Q: The target is a RelE/ParE family toxin from a type II toxin-antitoxin system, and the binder is a nanobody.

Target sequence: MIQSFGNKETEAVFKRQRTRRFGAFQKPALVKLLMLHAATRIEDLRVPPGNRLEALKGDRAGQYSIRINQQWRICFRFENGDAYDVEISDYH

Starting nanobody: EVQLVESGGGLVQPGRSLTLSCAASGFAVSFLVIGWYRQAPGKQRELVAAIEREGIYYADSVKGRFTISRDNAKNSIYLQMNSLRPEDTALYYCALILPPPREVGDNDGDYWGQGTQVTVSS

Co-folded model of the target and the binder:
Amino acid sequence: MIQSFGNKETEAVFKRQRTRRFGAFQKPALVKLLMLHAATRIEDLRVPPGNRLEALKGDRAGQYSIRINQQWRICFRFENGDAYDVEISDYH
Amino acid sequence: EVQLVESGGGLVQPGRSLTLSCAASGFAVSFLVIGWYRQAPGKQRELVAAIEREGIYYADSVKGRFTISRDNAKNSIYLQMNSLRPEDTALYYCALILPPPREVGDNDGDYWGQGTQVTVSS
Repeated sequence: MIQSFGNKETEAVFKRQRTRRFGAFQKPALVKLLMLHAATRIEDLRVPPGNRLEALKGDRAGQYSIRINQQWRICFRFENGDAYDVEISDYH
Repeated sequence: EVQLVESGGGLVQPGRSLTLSCAASGFAVSFLVIGWYRQAPGKQRELVAAIEREGIYYADSVKGRFTISRDNAKNSIYLQMNSLRPEDTALYYCALILPPPREVGDNDGDYWGQGTQVTVSS
């Protein structure tokens, strides 16, 4: 389950509140957030393969990401079936 | 991209059976709420059945006759329709339902297929 968000704008998407920053892809982002919320193991997020589940490195070591589209991903920590610091991030 | 494609509709006599299929892409059917809706001519769209991770819903008008099921390997949802009646005649839609913060209702889908026609006539 999602337990925390890295910013207010990501939380607004999950609550189906209107956002200016993410409005163009708010529904696709919500689909991915709901899959993250439902996941009980990190391996659950490998399906569908379009998620492009990735363990992050460097300054984000200990985090994962899943893809929303070519520009945007969701970054998060995943521990014991729970997701933390969930954040939509620009990822070129 | 989220897509839903229905198939399996047709013309059948009262009392017969049909199985509808909904092939999904862009999300995993095992994790989200998917519903079958129907719309008869001149009527509002209504929720027929929904499947979520921990439960199944049926409209009273189809309980005991219709069964919703999920095949995670094919990423598909099915509606088995038994003992069909003329009043079951409708365009049947598969829909992804994004529930927070709302409850599932008769027209609450967020992504819709194009529909498959079911006609029950003697």

Where do they meet?

A: The site is mostly helical, running through target Lys27, Leu30, Val31, Leu34, Met35 and Ala38, with Arg16 and Asp44 nearby. Numbering is sequential along each chain and follows no antibody scheme. Structures and binding changes alike are computed rather than measured, reflecting how a model rates each variant's interface.

Q: What happens with nanobody mutations Ala28 to Gly, Leu32 to Asp and Leu96 to Ser?

A: In CDR1, Ala28 grazes target Met35, Val47 and Pro48, while Leu32 rests against Leu34 and Met35. Leu96 in CDR3 brushes target Val31. Predicted affinity falls sharply, and the nanobody has no reliable placement. Burying a charged aspartate against nonpolar residues is a plausible cause, though the other mutations may contribute.

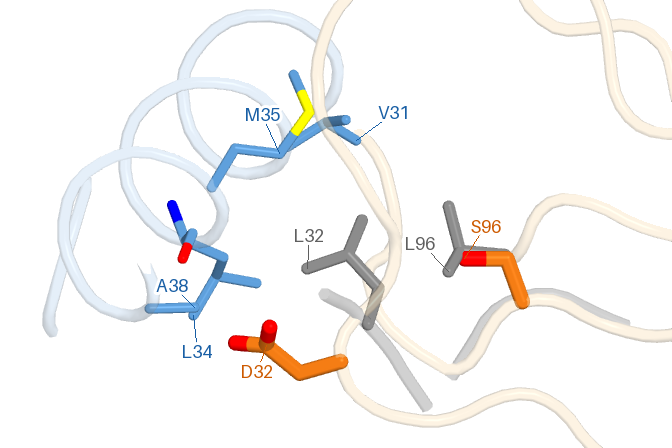
Leu32 to Asp and Leu96 to Ser are overlaid on the parent pose, with old side chains gray, new ones orange, and target Val31, Leu34, Met35 and Ala38 blue. Dashes in these pictures mark polar contacts in a single prediction; the text follows the consensus of the predictions, so the two can differ.

Q: And Leu96 to Phe alone?

A: This replaces the leucine that lightly touches target Val31. The variant is predicted to bind far worse than the parent sequence. Its pose is uncertain, but a rigid ring may not fit here.

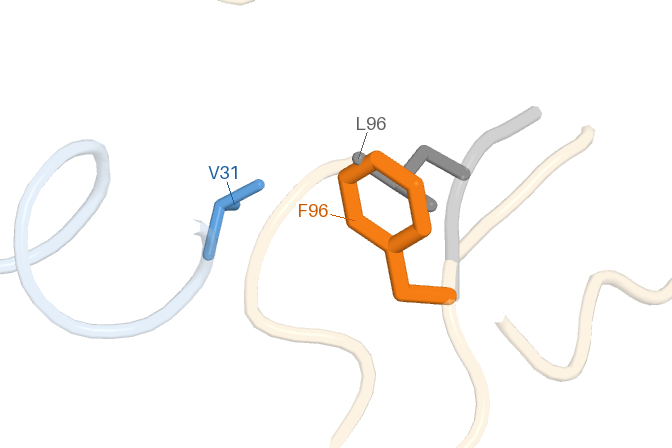
Leu96 to Phe is shown beside target Val31.

Q: What about Phe27 to Met with Leu98 to Tyr?

A: Phe27 in CDR1 skims target Val31, Met35 and Pro48. Leu98 in CDR3 nestles against target Leu30, Val31 and Leu34 and makes a backbone hydrogen bond to Arg16. The predicted effect is strongly negative, leaving no dependable pose. Tyrosine may be too bulky and polar for that hydrophobic patch.

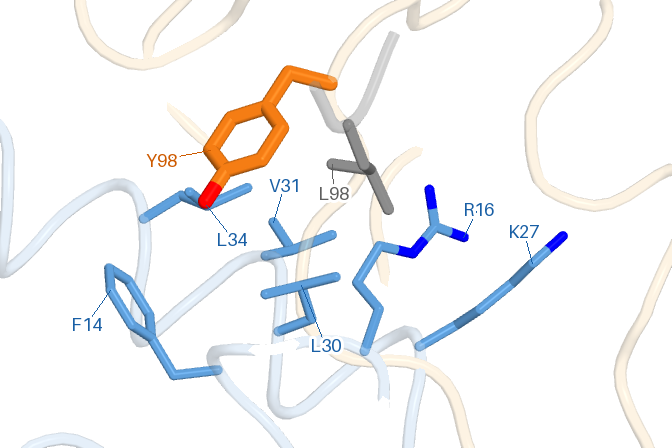
Leu98 to Tyr is overlaid on the parent pose near target Arg16, Leu30, Val31 and Leu34.

Q: Suppose Phe27 to Met comes with Arg53 to Gly and Tyr111 to Leu?

A: Beyond Phe27's light contacts, Arg53 in CDR2 hydrogen-bonds to the backbone of target Ala38, and Tyr111 in CDR3 lies against target Lys27 and Val31. Predicted affinity falls steeply. No clear pose emerges, but losing aromatic surface and a hydrogen-bonding side chain could both matter.

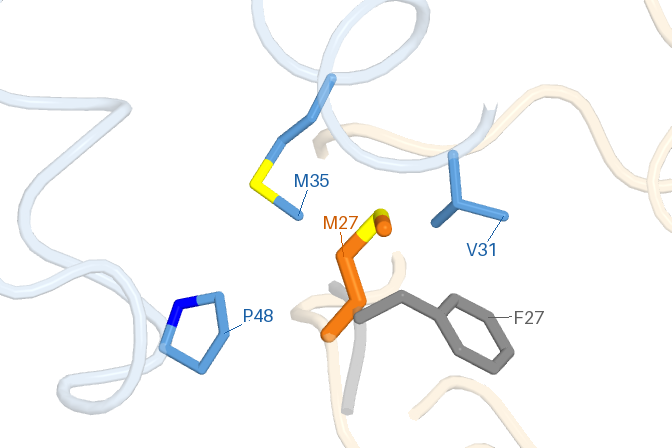
Phe27 to Met appears with target Val31, Met35 and Pro48.

Q: How do Phe31 to Arg, Leu32 to Phe and Tyr111 to Ile fare?

A: Phe31 in CDR1 meets target Ala38 and Asp44, Leu32 covers Leu34 and Met35, and Tyr111 covers Lys27 and Val31. This variant is predicted to bind much worse and cannot be placed reliably. Reshaping so much of the binding face probably spoils its fit.

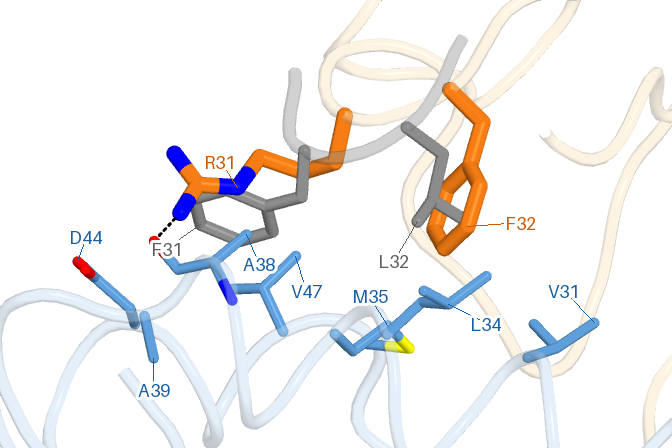
Leu32 to Phe and Phe31 to Arg appear with target Leu34, Met35, Ala38 and Asp44.

Q: What of Arg53 to Met, Asp110 to Gln and Tyr111 to Ser?

A: Asp110 in CDR3 forms a salt bridge with target Arg16 and meets Lys27 through packing and a backbone hydrogen bond. Arg53 bonds to target Ala38, and Tyr111 leans on Lys27 and Val31. The predicted effect is strongly negative. With the pose unresolved, lost polar bonds and lost ring packing both remain possible reasons.

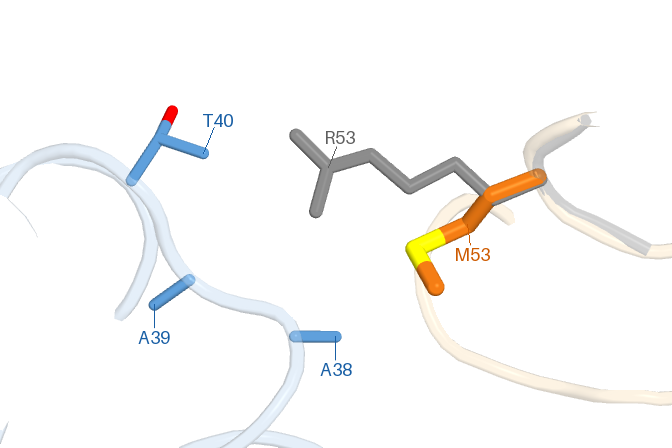
Arg53 to Met is overlaid on the parent pose near target Ala38, Ala39 and Thr40.

Q: And Ala28 to Trp, Leu32 to Ile and Asp110 to Trp?

A: Ala28 just reaches target Met35, Val47 and Pro48, Leu32 sits on Leu34 and Met35, and Asp110 engages Arg16 and Lys27. Predicted affinity falls a long way, with no trustworthy placement. Tryptophans may crowd positions that hold much smaller residues in the parent sequence.

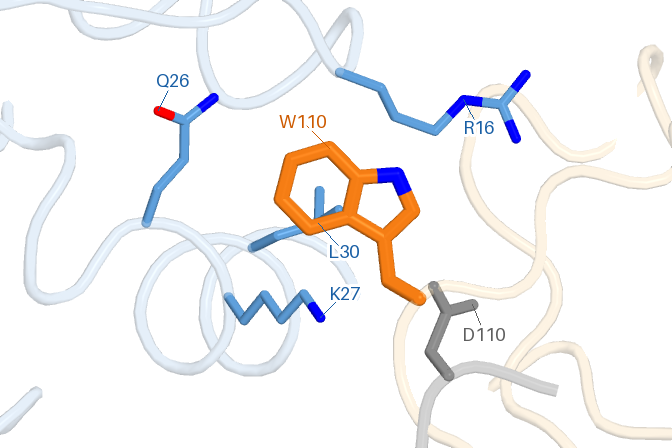
Asp110 to Trp is shown with target Arg16, Gln26, Lys27 and Leu30.

Q: What does Arg53 to Ser with Tyr111 to Met do?

A: It replaces the arginine bonded to target Ala38 and the ring against target Lys27 and Val31. The variant is predicted to bind far worse, and its contacts are uncertain. Serine may be too short for the bond, and methionine may substitute poorly for a flat ring.

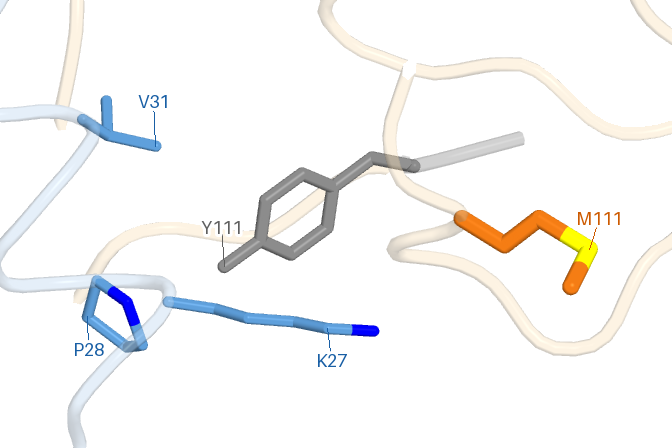
Tyr111 to Met appears beside target Lys27, Pro28 and Val31.

Q: And Phe31 to Leu alone?

A: Phe31 lies against target Ala38 and Asp44. Predicted affinity rises sharply, and this becomes the parent sequence. Leu31 contacts target Met35 and Ala38, suggesting that a smaller aliphatic side chain fits this nonpolar stretch better.

Elsewhere, Phe27 settles against target Met35, Leu96 closes on Val31, and Asp108 gains a backbone hydrogen bond to Arg16. The predicted gain comes although Leu98 leaves target Leu30 and Asp110 loses its salt bridge and backbone hydrogen bond.

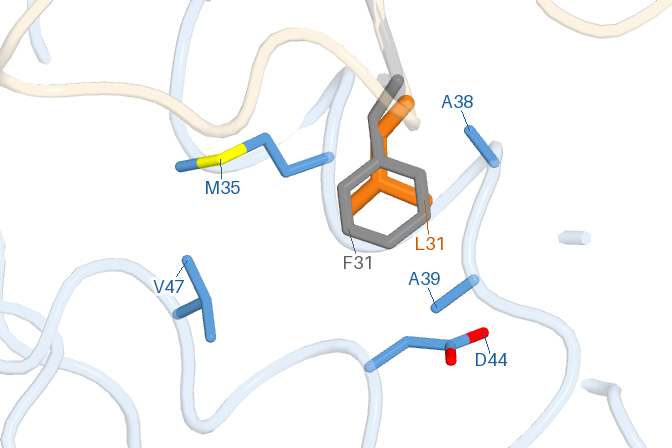
Phe31 to Leu is shown with target Met35, Ala38 and Asp44.

Q: What follows from Arg53 to Phe with Tyr111 to Asp?

A: Arg53 now hydrogen-bonds to target Ala38 and Thr40 and forms a salt bridge with Asp44, while Tyr111 still covers Lys27 and Val31. The predicted effect is strongly negative, with no settled pose. Phenylalanine cannot make those bonds, and aspartate probably suits the nonpolar target Val31 poorly.

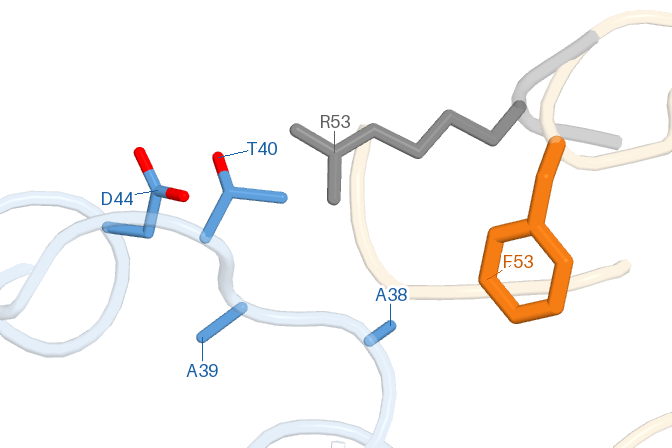
Arg53 to Phe is overlaid on the parent pose near target Ala38, Thr40 and Asp44.

Q: How about Arg53 to Lys, Pro99 to Thr and Gly105 to Arg?

A: Arg53 has those same bonds to target Ala38, Thr40 and Asp44. In CDR3, Pro99 rests on target Leu34, and Gly105 has no consistent contact. The variant is predicted to bind better, so all three mutations carry forward.

Lys53 keeps only the bond to target Ala38, Thr99 grazes Arg16, and Arg105 finds no regular partner. Phe27 loosens from target Met35, and Asp108 loses its bond to Arg16. Leu98 trades packing against target Arg16 for a backbone hydrogen bond and gains contact with Leu30 and Val31. A better seated CDR3 may be responsible, but no single mutation can be credited.

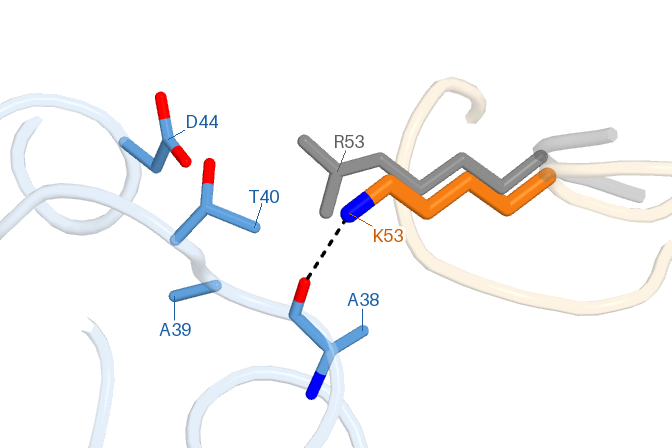
Arg53 to Lys appears with target Ala38, Thr40 and Asp44.

Q: What about Phe27 to Leu, Leu31 to Val and Leu32 to Phe?

A: Phe27 brushes target Val31, Met35 and Pro48, while the leucines together span target Leu34, Met35 and Ala38. Predicted affinity falls steeply. The new valine contacts target Ala38 but misses Met35, Phe32 adds target Val31, and Leu27 no longer reaches it. Lys53 loses its hydrogen bond and Leu98 leaves target Leu34, suggesting that the reshaped CDR1 disturbs the other loops.

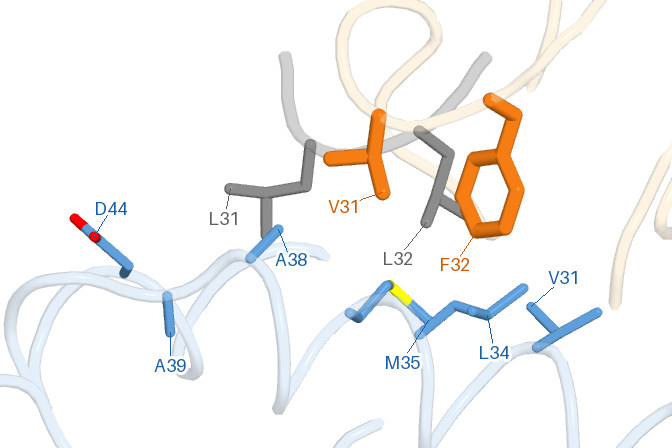
Leu32 to Phe and Leu31 to Val appear with target Val31, Leu34, Met35 and Ala38.

Q: And Leu32 to Tyr with Tyr111 to Phe?

A: Leu32 touches target Leu34 and Met35, and Tyr111 touches Lys27 and Val31. The pair is predicted to bind much worse. Tyr32 hydrogen-bonds to the backbone of target Val31, Phe111 adds Pro28, and Asp110 gains a salt bridge with Lys27. However, nanobody positions 31 and 32 both lose target Met35, Ala28 loses Val47, and Lys53 loses its bond to Ala38. Those losses apparently outweigh the additions.

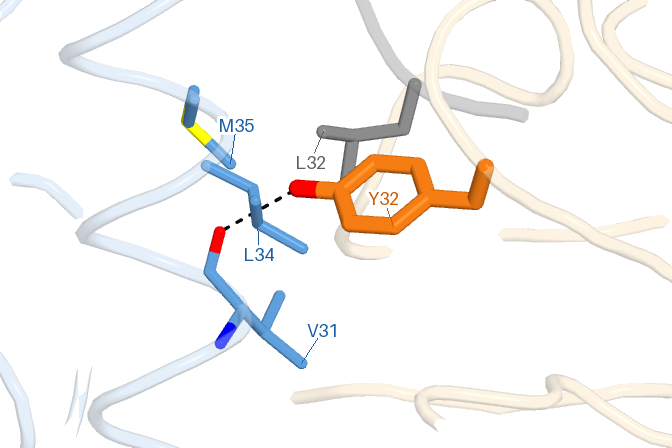
Leu32 to Tyr is shown beside target Val31, Leu34 and Met35.

Q: What do Glu52 to Phe and Gly55 to Glu do?

A: Neither original CDR2 residue contacts the target consistently. The predicted effect is positive, and both mutations join the parent sequence. Phe52 lightly touches target Ala38, Lys53 now also rests against it, and Glu55 has no stable contact. A snugger fit around Ala38 may help, although these small changes explain little.

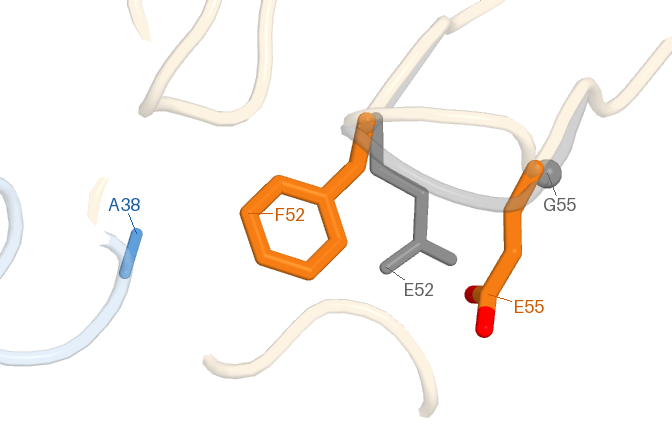
Glu52 to Phe and Gly55 to Glu appear with target Ala38.

Q: How does Leu32 to Gln with Arg102 to Glu compare?

A: Leu32 sits against target Leu34 and Met35, while Arg102 in CDR3 has no persistent partner. Predicted affinity falls. Gln32 keeps target Met35 and hydrogen-bonds to the backbone of Val31 but loses Leu34, and Glu102 gains no lasting contact. The polar bond probably fails to repay the lost hydrophobic packing.

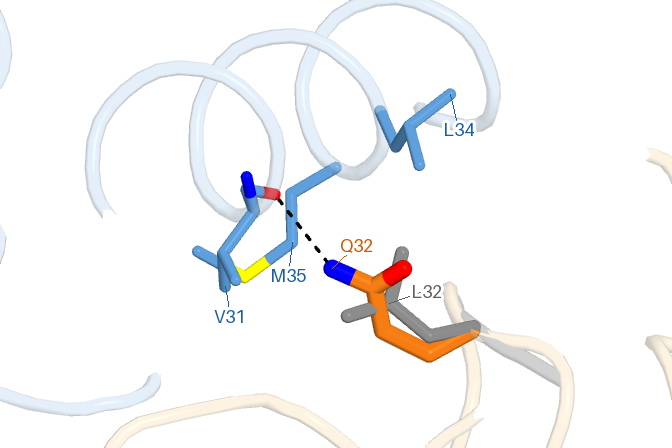
Leu32 to Gln is shown with target Val31, Leu34 and Met35.

Q: And Phe27 to Gly, Leu32 to Arg and Pro100 to Thr?

A: Phe27 skims target Val31, Met35 and Pro48, Leu32 covers Leu34 and Met35, and Pro100 in CDR3 leans on Arg16. The variant is predicted to bind far worse, with no reliable pose. A charge on the hydrophobic patch and more flexible loops could each contribute.

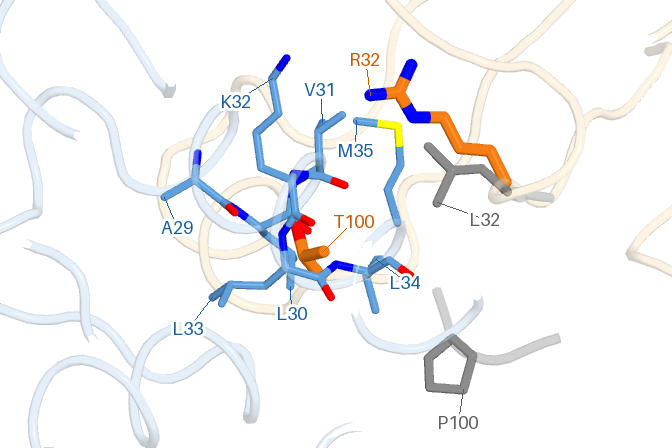
Leu32 to Arg and Pro100 to Thr are overlaid on the parent pose with target Val31, Leu34 and Met35.

Q: Which design ranks highest overall?

A: The one carrying Phe31 to Leu, Glu52 to Phe, Arg53 to Lys, Gly55 to Glu, Pro99 to Thr and Gly105 to Arg. It is predicted to bind far better than the start, with a confidently modelled interface.

Its sequence is: EVQLVESGGGLVQPGRSLTLSCAASGFAVSLLVIGWYRQAPGKQRELVAAIFKEEIYYADSVKGRFTISRDNAKNSIYLQMNSLRPEDTALYYCALILTPPREVRDNDGDYWGQGTQVTVSS

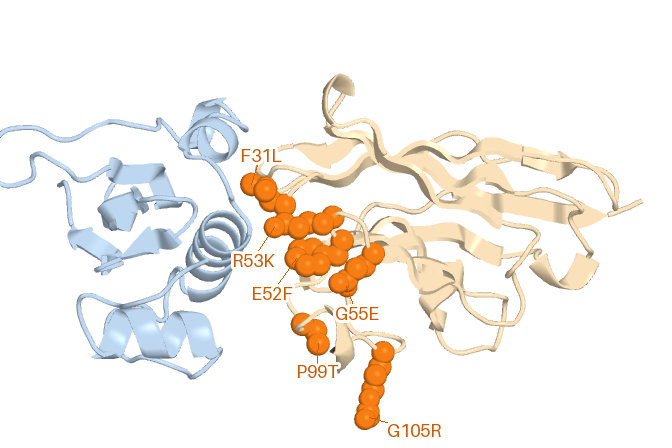
The final complex shows the target pale blue and the nanobody pale orange, with side chains that differ from the start as orange spheres.

Q: What does this target want from a binder?

A: The predictions favor leucines at nanobody positions 31, 32 and 98, covering the nonpolar helix face from target Leu30 to Ala38. Around them, they favor a small Ala28 against target Val47, a long hydrogen-bond donor such as Lys53 at Ala38, Pro100 against Arg16, Asp110 at Lys27, and Tyr111 over Lys27 and Val31.

The clearest evidence is the predicted preference for leucine over phenylalanine at nanobody positions 31 and 96, since those mutations occur alone. Every variant replacing Leu32 or Tyr111 is predicted to bind worse, though always with other mutations present. Overall, the predictions argue against rings or charges in the leucine core, and against trading its packing for extra polar bonds.